Researcher: The target is a bacterial DUF4180 domain-containing protein: MDRFDEIAGETVLFAAADGSPIAGPTDVADLIGEAFSREARTIVLPVARLDPRFLVLSSRIAGEVIQKFTNYGFRVVILGDVSTAAAGSEPLQAFIRESNRGEGLWFLDDEAGLRARLER

The starting nanobody, numbered sequentially along its chain, is: QVQLVETGGGLVQAGGSLRLSCVASGGKGQIVMWGWFRQAPGKERDFVAGIMLNGVGGYYQDSVKGRFTISRDNAKNTVYLQMNSLKPEDTAVYYCKAIVMNMRPKPRRRTVWGRGTLVTVSS

Co-folded model of the target and the binder:
């Protein structure tokens, strides 16, 4: 079940870890609607919710999903351990590094890290 | 800046219908989402319905599903709320909300609210 929490004065939507895999932009429309309804600005996607090819950059899944969130003005957080996928892909390592420098997409290990980042 | 103006509120008997309109004008950026929220006296503002710029359907609070329909006319910068089978519990000030995105020089999100329009449903 999806969960909302208040962190650093903003509402954050945590997508449920169980559920249909996110494999494309149509898979996140309901999350965007839910975030809009509760006035959340940040949507957290646990790694377990992602299609297995999501972090394979040549699949274009991550790019298309993230573009949808960006088009509607939401920050996205990929939450969990991505180290195995990153170790096998220098492009993914660079993508994670560049994304984490910005405000629109973060790759973070856990909720404590997210809380610390939002409180900066 | 973008301004939102709601019209169409009024007094209606239970079981009746109303159509609300919200027209956006001015400002920079593109409206990427529209929504309707409502606030009954003494209560917090509550979600009613929302629609994406390029979305196929609307999103609805459970209590209004099947009775209310959100729609948009992008050429007129207008969102509508068709409210059918109205109940006294629907009495509230209805507010239009928009998410406006400016993409240059980098994405910037703003939330804009209208002034509201009163809907009163008598028994």

Modeller: All structures and effects on binding here are computed estimates, untested by experiment.

Researcher: What does G35S do in the nanobody's CDR1?

Modeller: It is predicted to destabilize the complex greatly. Gly35 only grazes the target's Phe36, and serine makes no lasting contact. The nanobody shifts: its Met52 reaches Phe36, but its Met33 loses the target's Ile32, Tyr72 and Phe74. Even a small side chain may disturb the fit here.

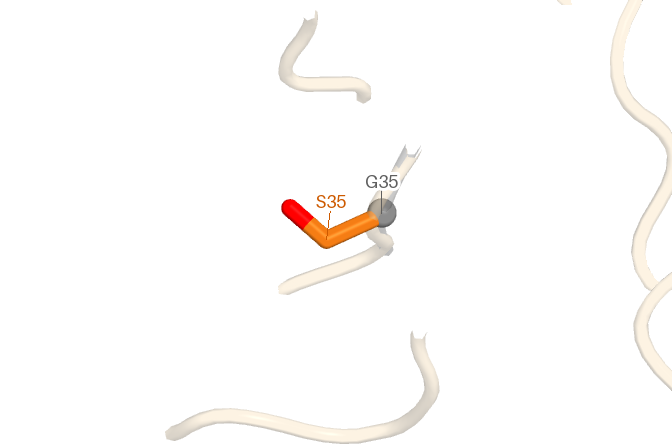
G35S, with the old binder overlaid on the new pose and no target residue near enough to draw; close-ups show old side chains in gray, new ones in orange and target residues in blue. Only one of the repeated predictions is pictured each time, with dashes for its possible hydrogen bonds; only those that persist from model to model count as bonds in the text.

Researcher: What about M33N, also in CDR1?

Modeller: A large destabilization is predicted, with no reliable binding pose. The binder's Met33 lies against the target's Ile32, Phe36, Tyr72 and Phe74. A short, polar asparagine is probably a poor match for that hydrophobic cluster.

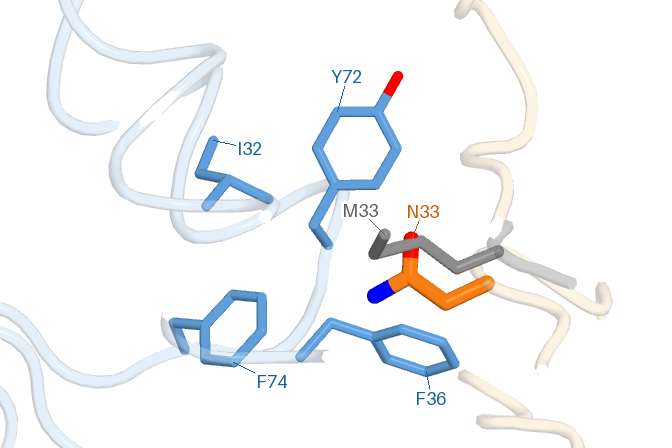
M33N with target Ile32, Phe36, Tyr72 and Phe74.

Researcher: And M33W at the same position?

Modeller: This candidate is predicted to destabilize the complex. Tryptophan keeps the target's Phe36 and adds Ser37, but gives up Ile32, Tyr72 and Phe74. The pose moves, and despite some new contacts, the binder's Phe37 and Phe47 leave Phe36 and its Arg45 loses a salt bridge to the target's Glu39. The ring seems too bulky for methionine's place.

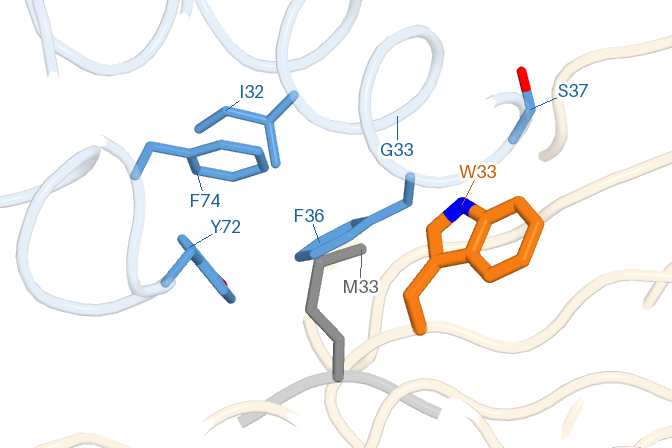
M33W with target Ile32, Phe36, Ser37, Tyr72 and Phe74.

Researcher: How does M33T+Y59L fare, spanning CDR1 and CDR2?

Modeller: The pair is predicted to destabilize the complex severely, and no dependable pose emerges. Threonine offers less hydrophobic surface than Met33. Leucine cannot make the hydrogen bond from the binder's Tyr59 to the backbone of the target's Ala29. Either mutation, or both, could be responsible.

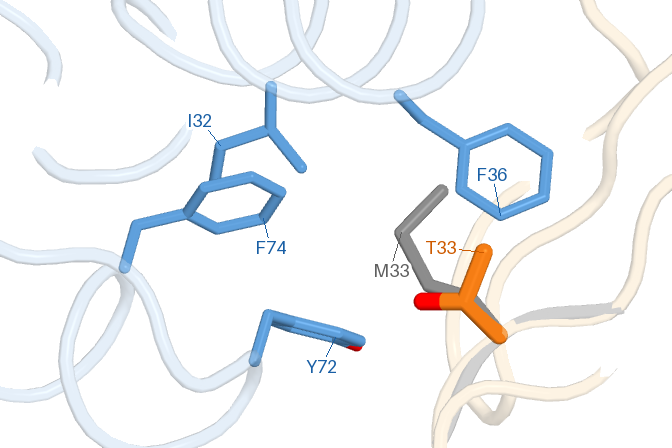
M33T overlaid on the baseline pose, with target Ile32, Phe36, Tyr72 and Phe74.

Researcher: What happens with M33I?

Modeller: Isoleucine is predicted to stabilize the complex, so this becomes the baseline. It holds the target's Phe36, Tyr72 and Phe74, though it no longer reaches Ile32. The contacts alone don't explain the gain. Perhaps a compact, less flexible hydrophobic side chain gives up less freedom when it settles among those rings.

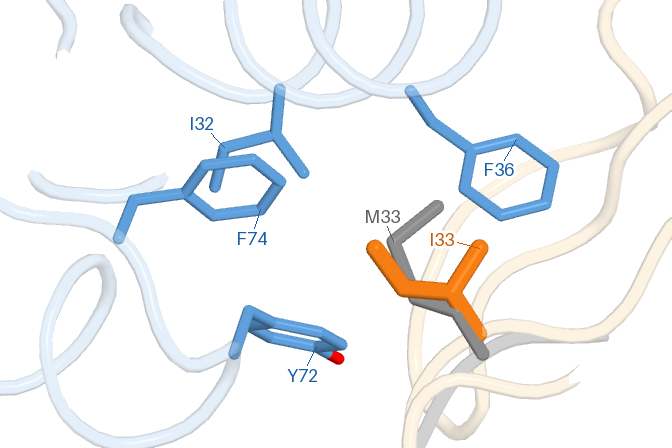
M33I with target Ile32, Phe36, Tyr72 and Phe74.

Researcher: What does P107L do in CDR3?

Modeller: The prediction is a less stable complex. The binder's Pro107 rests on the target's Thr70, whereas leucine finds no steady partner. The binder's Met101 also loses the target's Tyr72. Proline restricts the backbone, so it may hold the loop in a shape that supports both contacts.

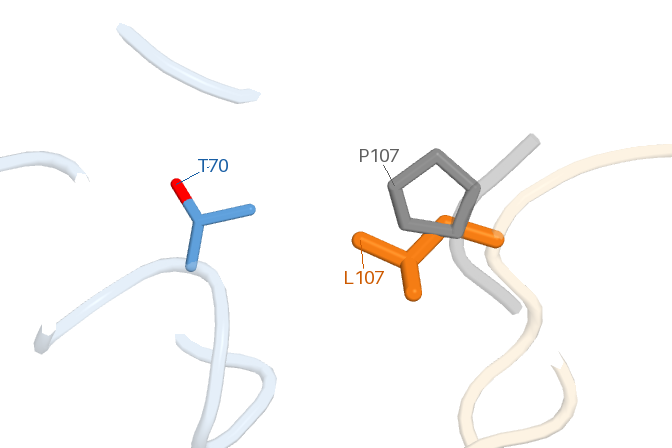
P107L with target Thr70.

Researcher: And G55N in CDR2?

Modeller: Predicted stability is essentially unchanged, and the baseline keeps Gly55. Neither glycine nor asparagine engages the target consistently. The binder's Pro107 loses its contact with the target's Thr70 at no evident cost, which suggests that this contact alone is not why proline matters.

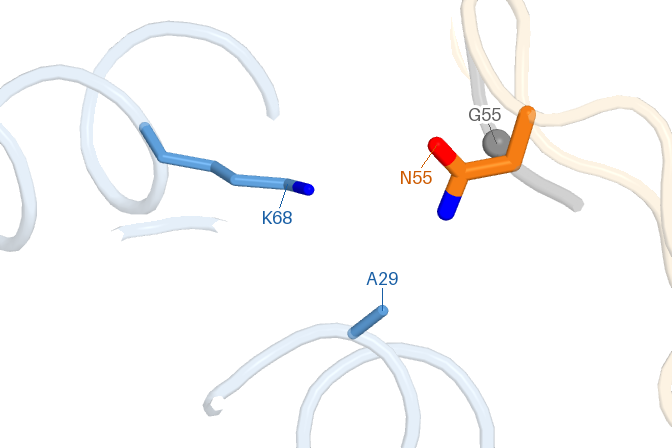
G55N with target Ala29 and Lys68.

Researcher: What comes of V32F in CDR1?

Modeller: It is predicted to destabilize the complex sharply. The binder's Val32 touches the target's Tyr72, and phenylalanine reaches Asn71 as well. However, CDR3 loses its contacts from Met101 to Tyr72 and from Pro107 to Thr70. The larger ring may crowd that neighboring loop away.

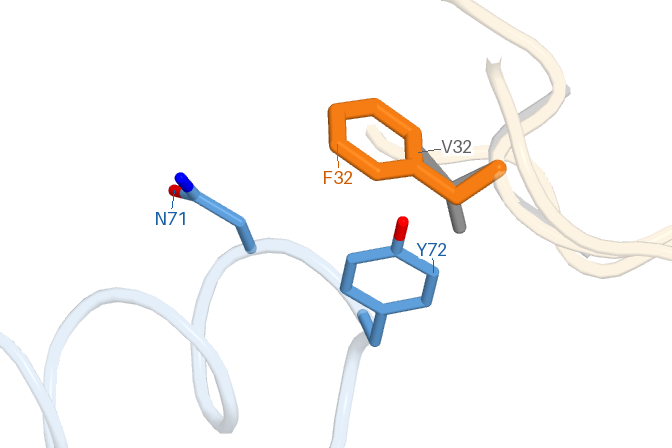
V32F with target Asn71 and Tyr72.

Researcher: How about M52L in CDR2?

Modeller: This mutation is predicted to stabilize the complex and joins M33I in the baseline. Leucine meets the same target residues as methionine: Ala29, Ile32 and Tyr72. With the partners unchanged, the reason is uncertain, but a branched, less flexible side chain may fit this nonpolar surface more snugly.

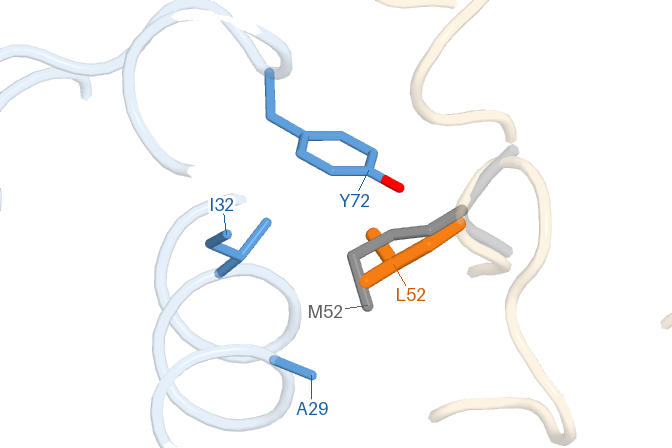
M52L with target Ala29, Ile32 and Tyr72.

Researcher: What is the effect of M101V in CDR3?

Modeller: Valine is predicted to destabilize the complex. The binder's Met101 lies against the target's Tyr72 and Gly73, while valine only brushes the stretch from Thr70 to Gly73. The binder's Leu52 also loses the target's Ala29. Methionine's reach and flexibility probably help it follow the surface where this helix ends.

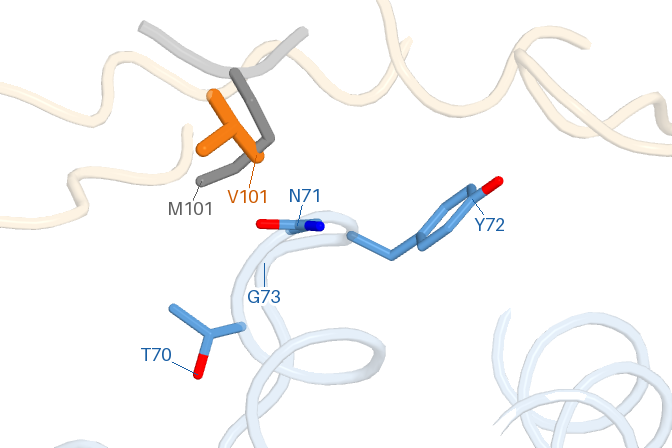
M101V with target Thr70, Asn71, Tyr72 and Gly73.

Researcher: And Y59F+M101L, in CDR2 and CDR3?

Modeller: Together they are predicted to destabilize the complex. The baseline's Tyr59 hydrogen-bonds to the target's Asp30 and the backbone of Ala29. Phenylalanine, lacking the hydroxyl, makes neither bond and sits against Gly33 and Phe36. Leu101 keeps the target's Tyr72 and Gly73 and adds Asn71, while Leu52 again loses Ala29. The missing hydrogen bonds are a plausible cause, but the two mutations can't be separated.

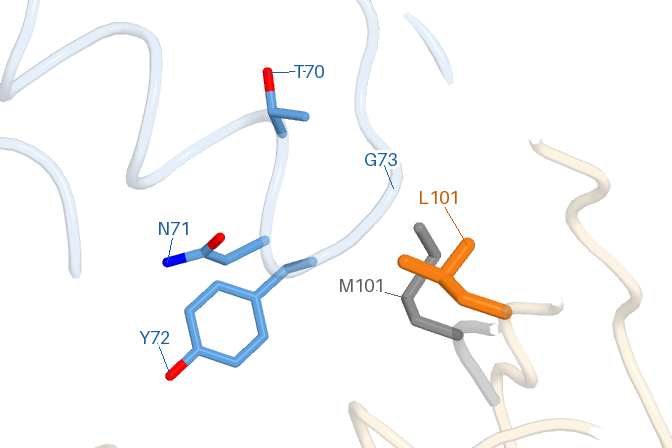
M101L with target Thr70, Asn71, Tyr72 and Gly73.

Researcher: What about W34V+M101N, in CDR1 and CDR3?

Modeller: Here the model predicts destabilization. Binder position 34 hardly touches the target's Phe36 with either residue, though removing tryptophan could disturb the nanobody's own core. Asn101 trades methionine's packing for hydrogen bonds to the backbone of the target's Thr70 and Asn71, and Leu52 loses Ala29. The new bonds evidently don't offset the combined losses.

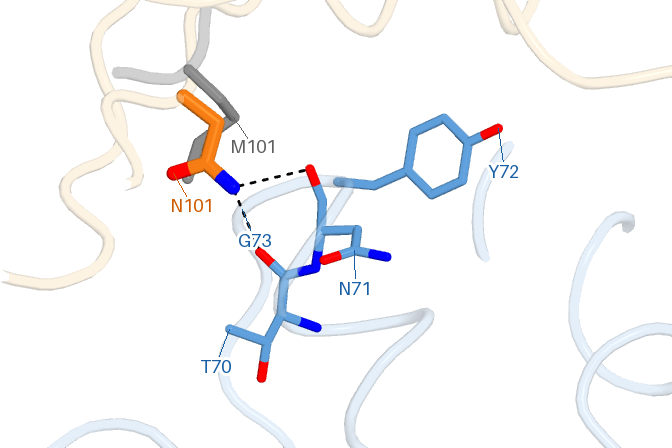
M101N with target Thr70, Asn71, Tyr72 and Gly73.

Researcher: How does N54D+G57N fare, both in CDR2?

Modeller: The pair is predicted to stabilize the complex, and both enter the baseline. The binder's Asn54 has no stable contact, but aspartate forms a salt bridge with the target's Lys68. It also packs against Tyr72 and hydrogen-bonds to it, including through the backbone. Position 57 stays out of steady contact either way. The contacts point toward Asp54, although Asn57 could contribute by shaping the loop.

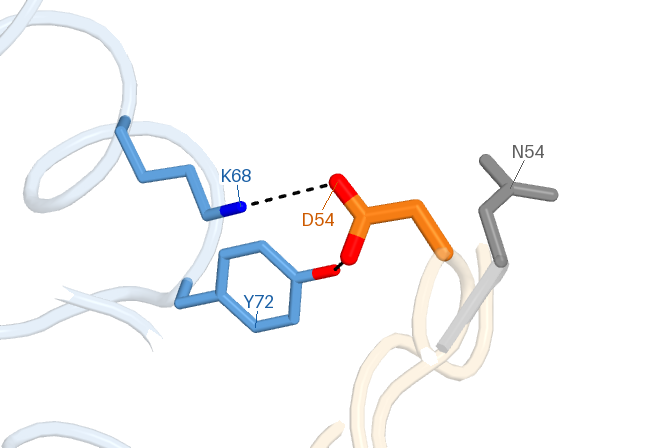
N54D with target Lys68 and Tyr72.

Researcher: What does G35T do, back in CDR1?

Modeller: A much less stable complex is predicted. Threonine, like glycine, only skims the target's Phe36, but the surroundings rearrange. The binder's Leu52 and Tyr59 gain Phe36 while its Phe37 loses it, Leu52 leaves Ala29, and Asp54 loses its salt bridge to Lys68. Together with the serine result, this suggests that glycine leaves room for Phe36 to seat properly.

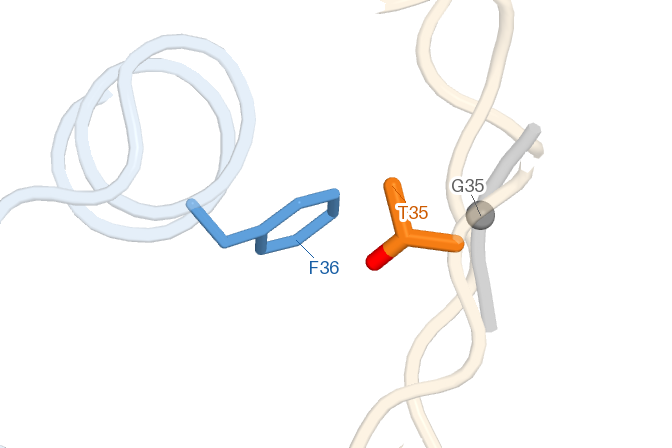
G35T with target Phe36.

Researcher: And G50S+R109I, in CDR2 and CDR3?

Modeller: This candidate is predicted to destabilize the complex strongly. Ser50 presses on the target's Phe36, which glycine scarcely touches. Ile109 still contacts the target's Gly73, but lacks arginine's hydrogen bond to that backbone and its packing on Arg41. The binder's Tyr59 gains Glu34 but loses its bond to Ala29, while Phe37 loses packing on Glu39 and Asp54 on Tyr72. Crowding at 50 and lost contacts at 109 could both contribute.

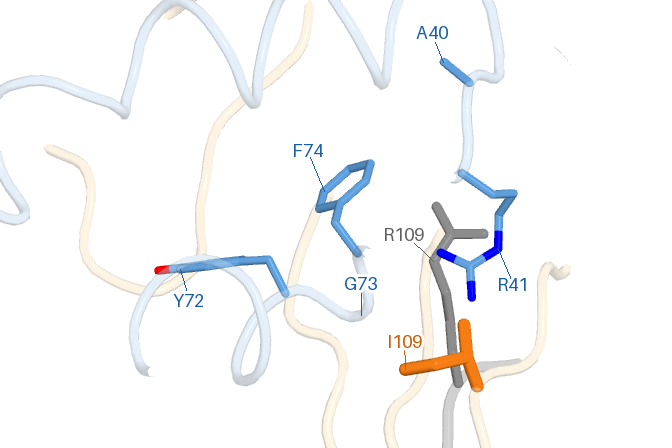
R109I with target Ala40, Arg41, Tyr72, Gly73 and Phe74.

Researcher: What about R109S on its own?

Modeller: It is predicted to destabilize the complex greatly. Serine keeps a hydrogen bond to the backbone of the target's Gly73 but loses the packing on Gly73 and Arg41, and the binder's Met101 leaves Tyr72. Arg109 sits near the like-charged Arg41, yet the packing of its long side chain appears to outweigh any repulsion.

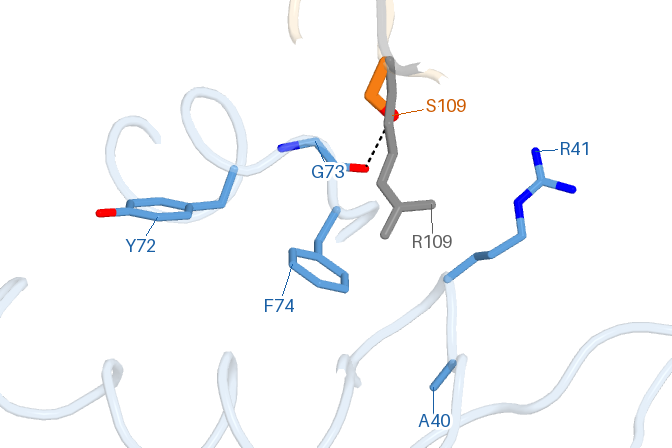
R109S with target Ala40, Arg41, Tyr72, Gly73 and Phe74.

Researcher: What happens with D54W in CDR2?

Modeller: Predicted stability stays about level, so Asp54 remains. Tryptophan gives up the salt bridge to the target's Lys68 and a hydrogen bond to Tyr72, but keeps the backbone hydrogen bond and packs against Asn71 and Tyr72. The added packing may compensate, so the charge pair seems replaceable.

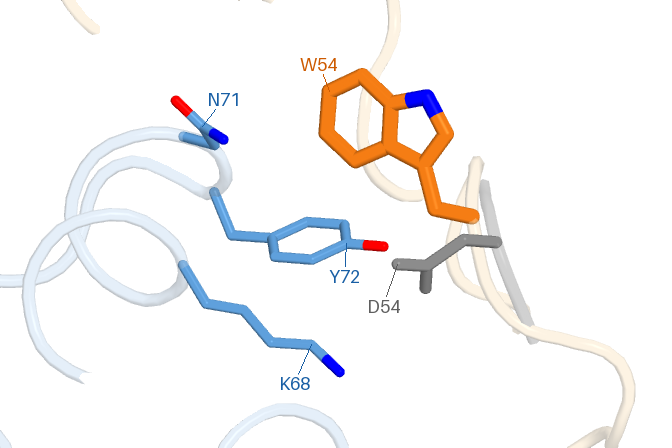
D54W with target Lys68, Asn71 and Tyr72.

Researcher: Which design comes out best overall?

Modeller: The one carrying M33I+M52L+N54D+G57N. It is predicted to form a far more stable complex than the starting nanobody, with a confidently modelled interface. Its sequence is: QVQLVETGGGLVQAGGSLRLSCVASGGKGQIVIWGWFRQAPGKERDFVAGILLDGVNGYYQDSVKGRFTISRDNAKNTVYLQMNSLKPEDTAVYYCKAIVMNMRPKPRRRTVWGRGTLVTVSS

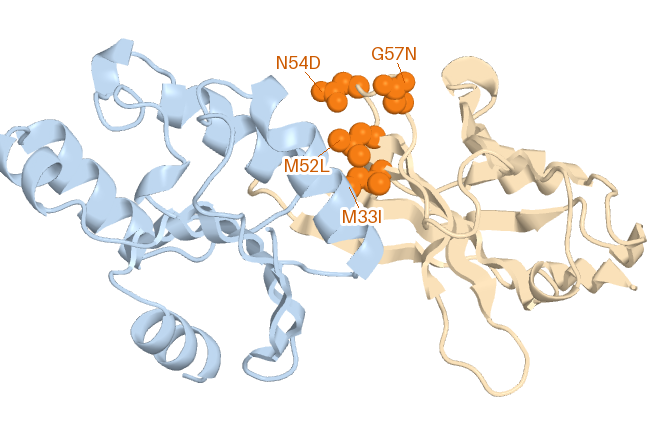
The final complex, with the target pale blue, the binder pale orange and side chains that differ from the start as orange spheres.

Researcher: What does this target want from a binder?

Modeller: The predictions favor close, moderately sized hydrophobic packing on the target's Ile32, Phe36, Tyr72 and Phe74. On the binder, that means isoleucine at 33, leucine at 52 and valine at 32. Framework Phe37 and Phe47 and CDR3's Ile99 also surround Phe36, and Lys97 pairs with the target's Glu39, though no candidate mutates those positions.

Around that center, the models favor flexible Met101 against the target's Tyr72 and Gly73, proline at 107, and long Arg109 against Arg41 and Gly73. Binder position 54 can engage Tyr72 with either aspartate or tryptophan. Tyr59's hydroxyl looks worth keeping for the target's Ala29 and Asp30, although that evidence comes only from paired mutations.

The predictions argue against adding a side chain at Gly35, placing large rings at 32 or 33, making 33 polar, or shortening 101 or 109. A new contact is not expected to help if it displaces the packing around the target's Phe36 and Tyr72.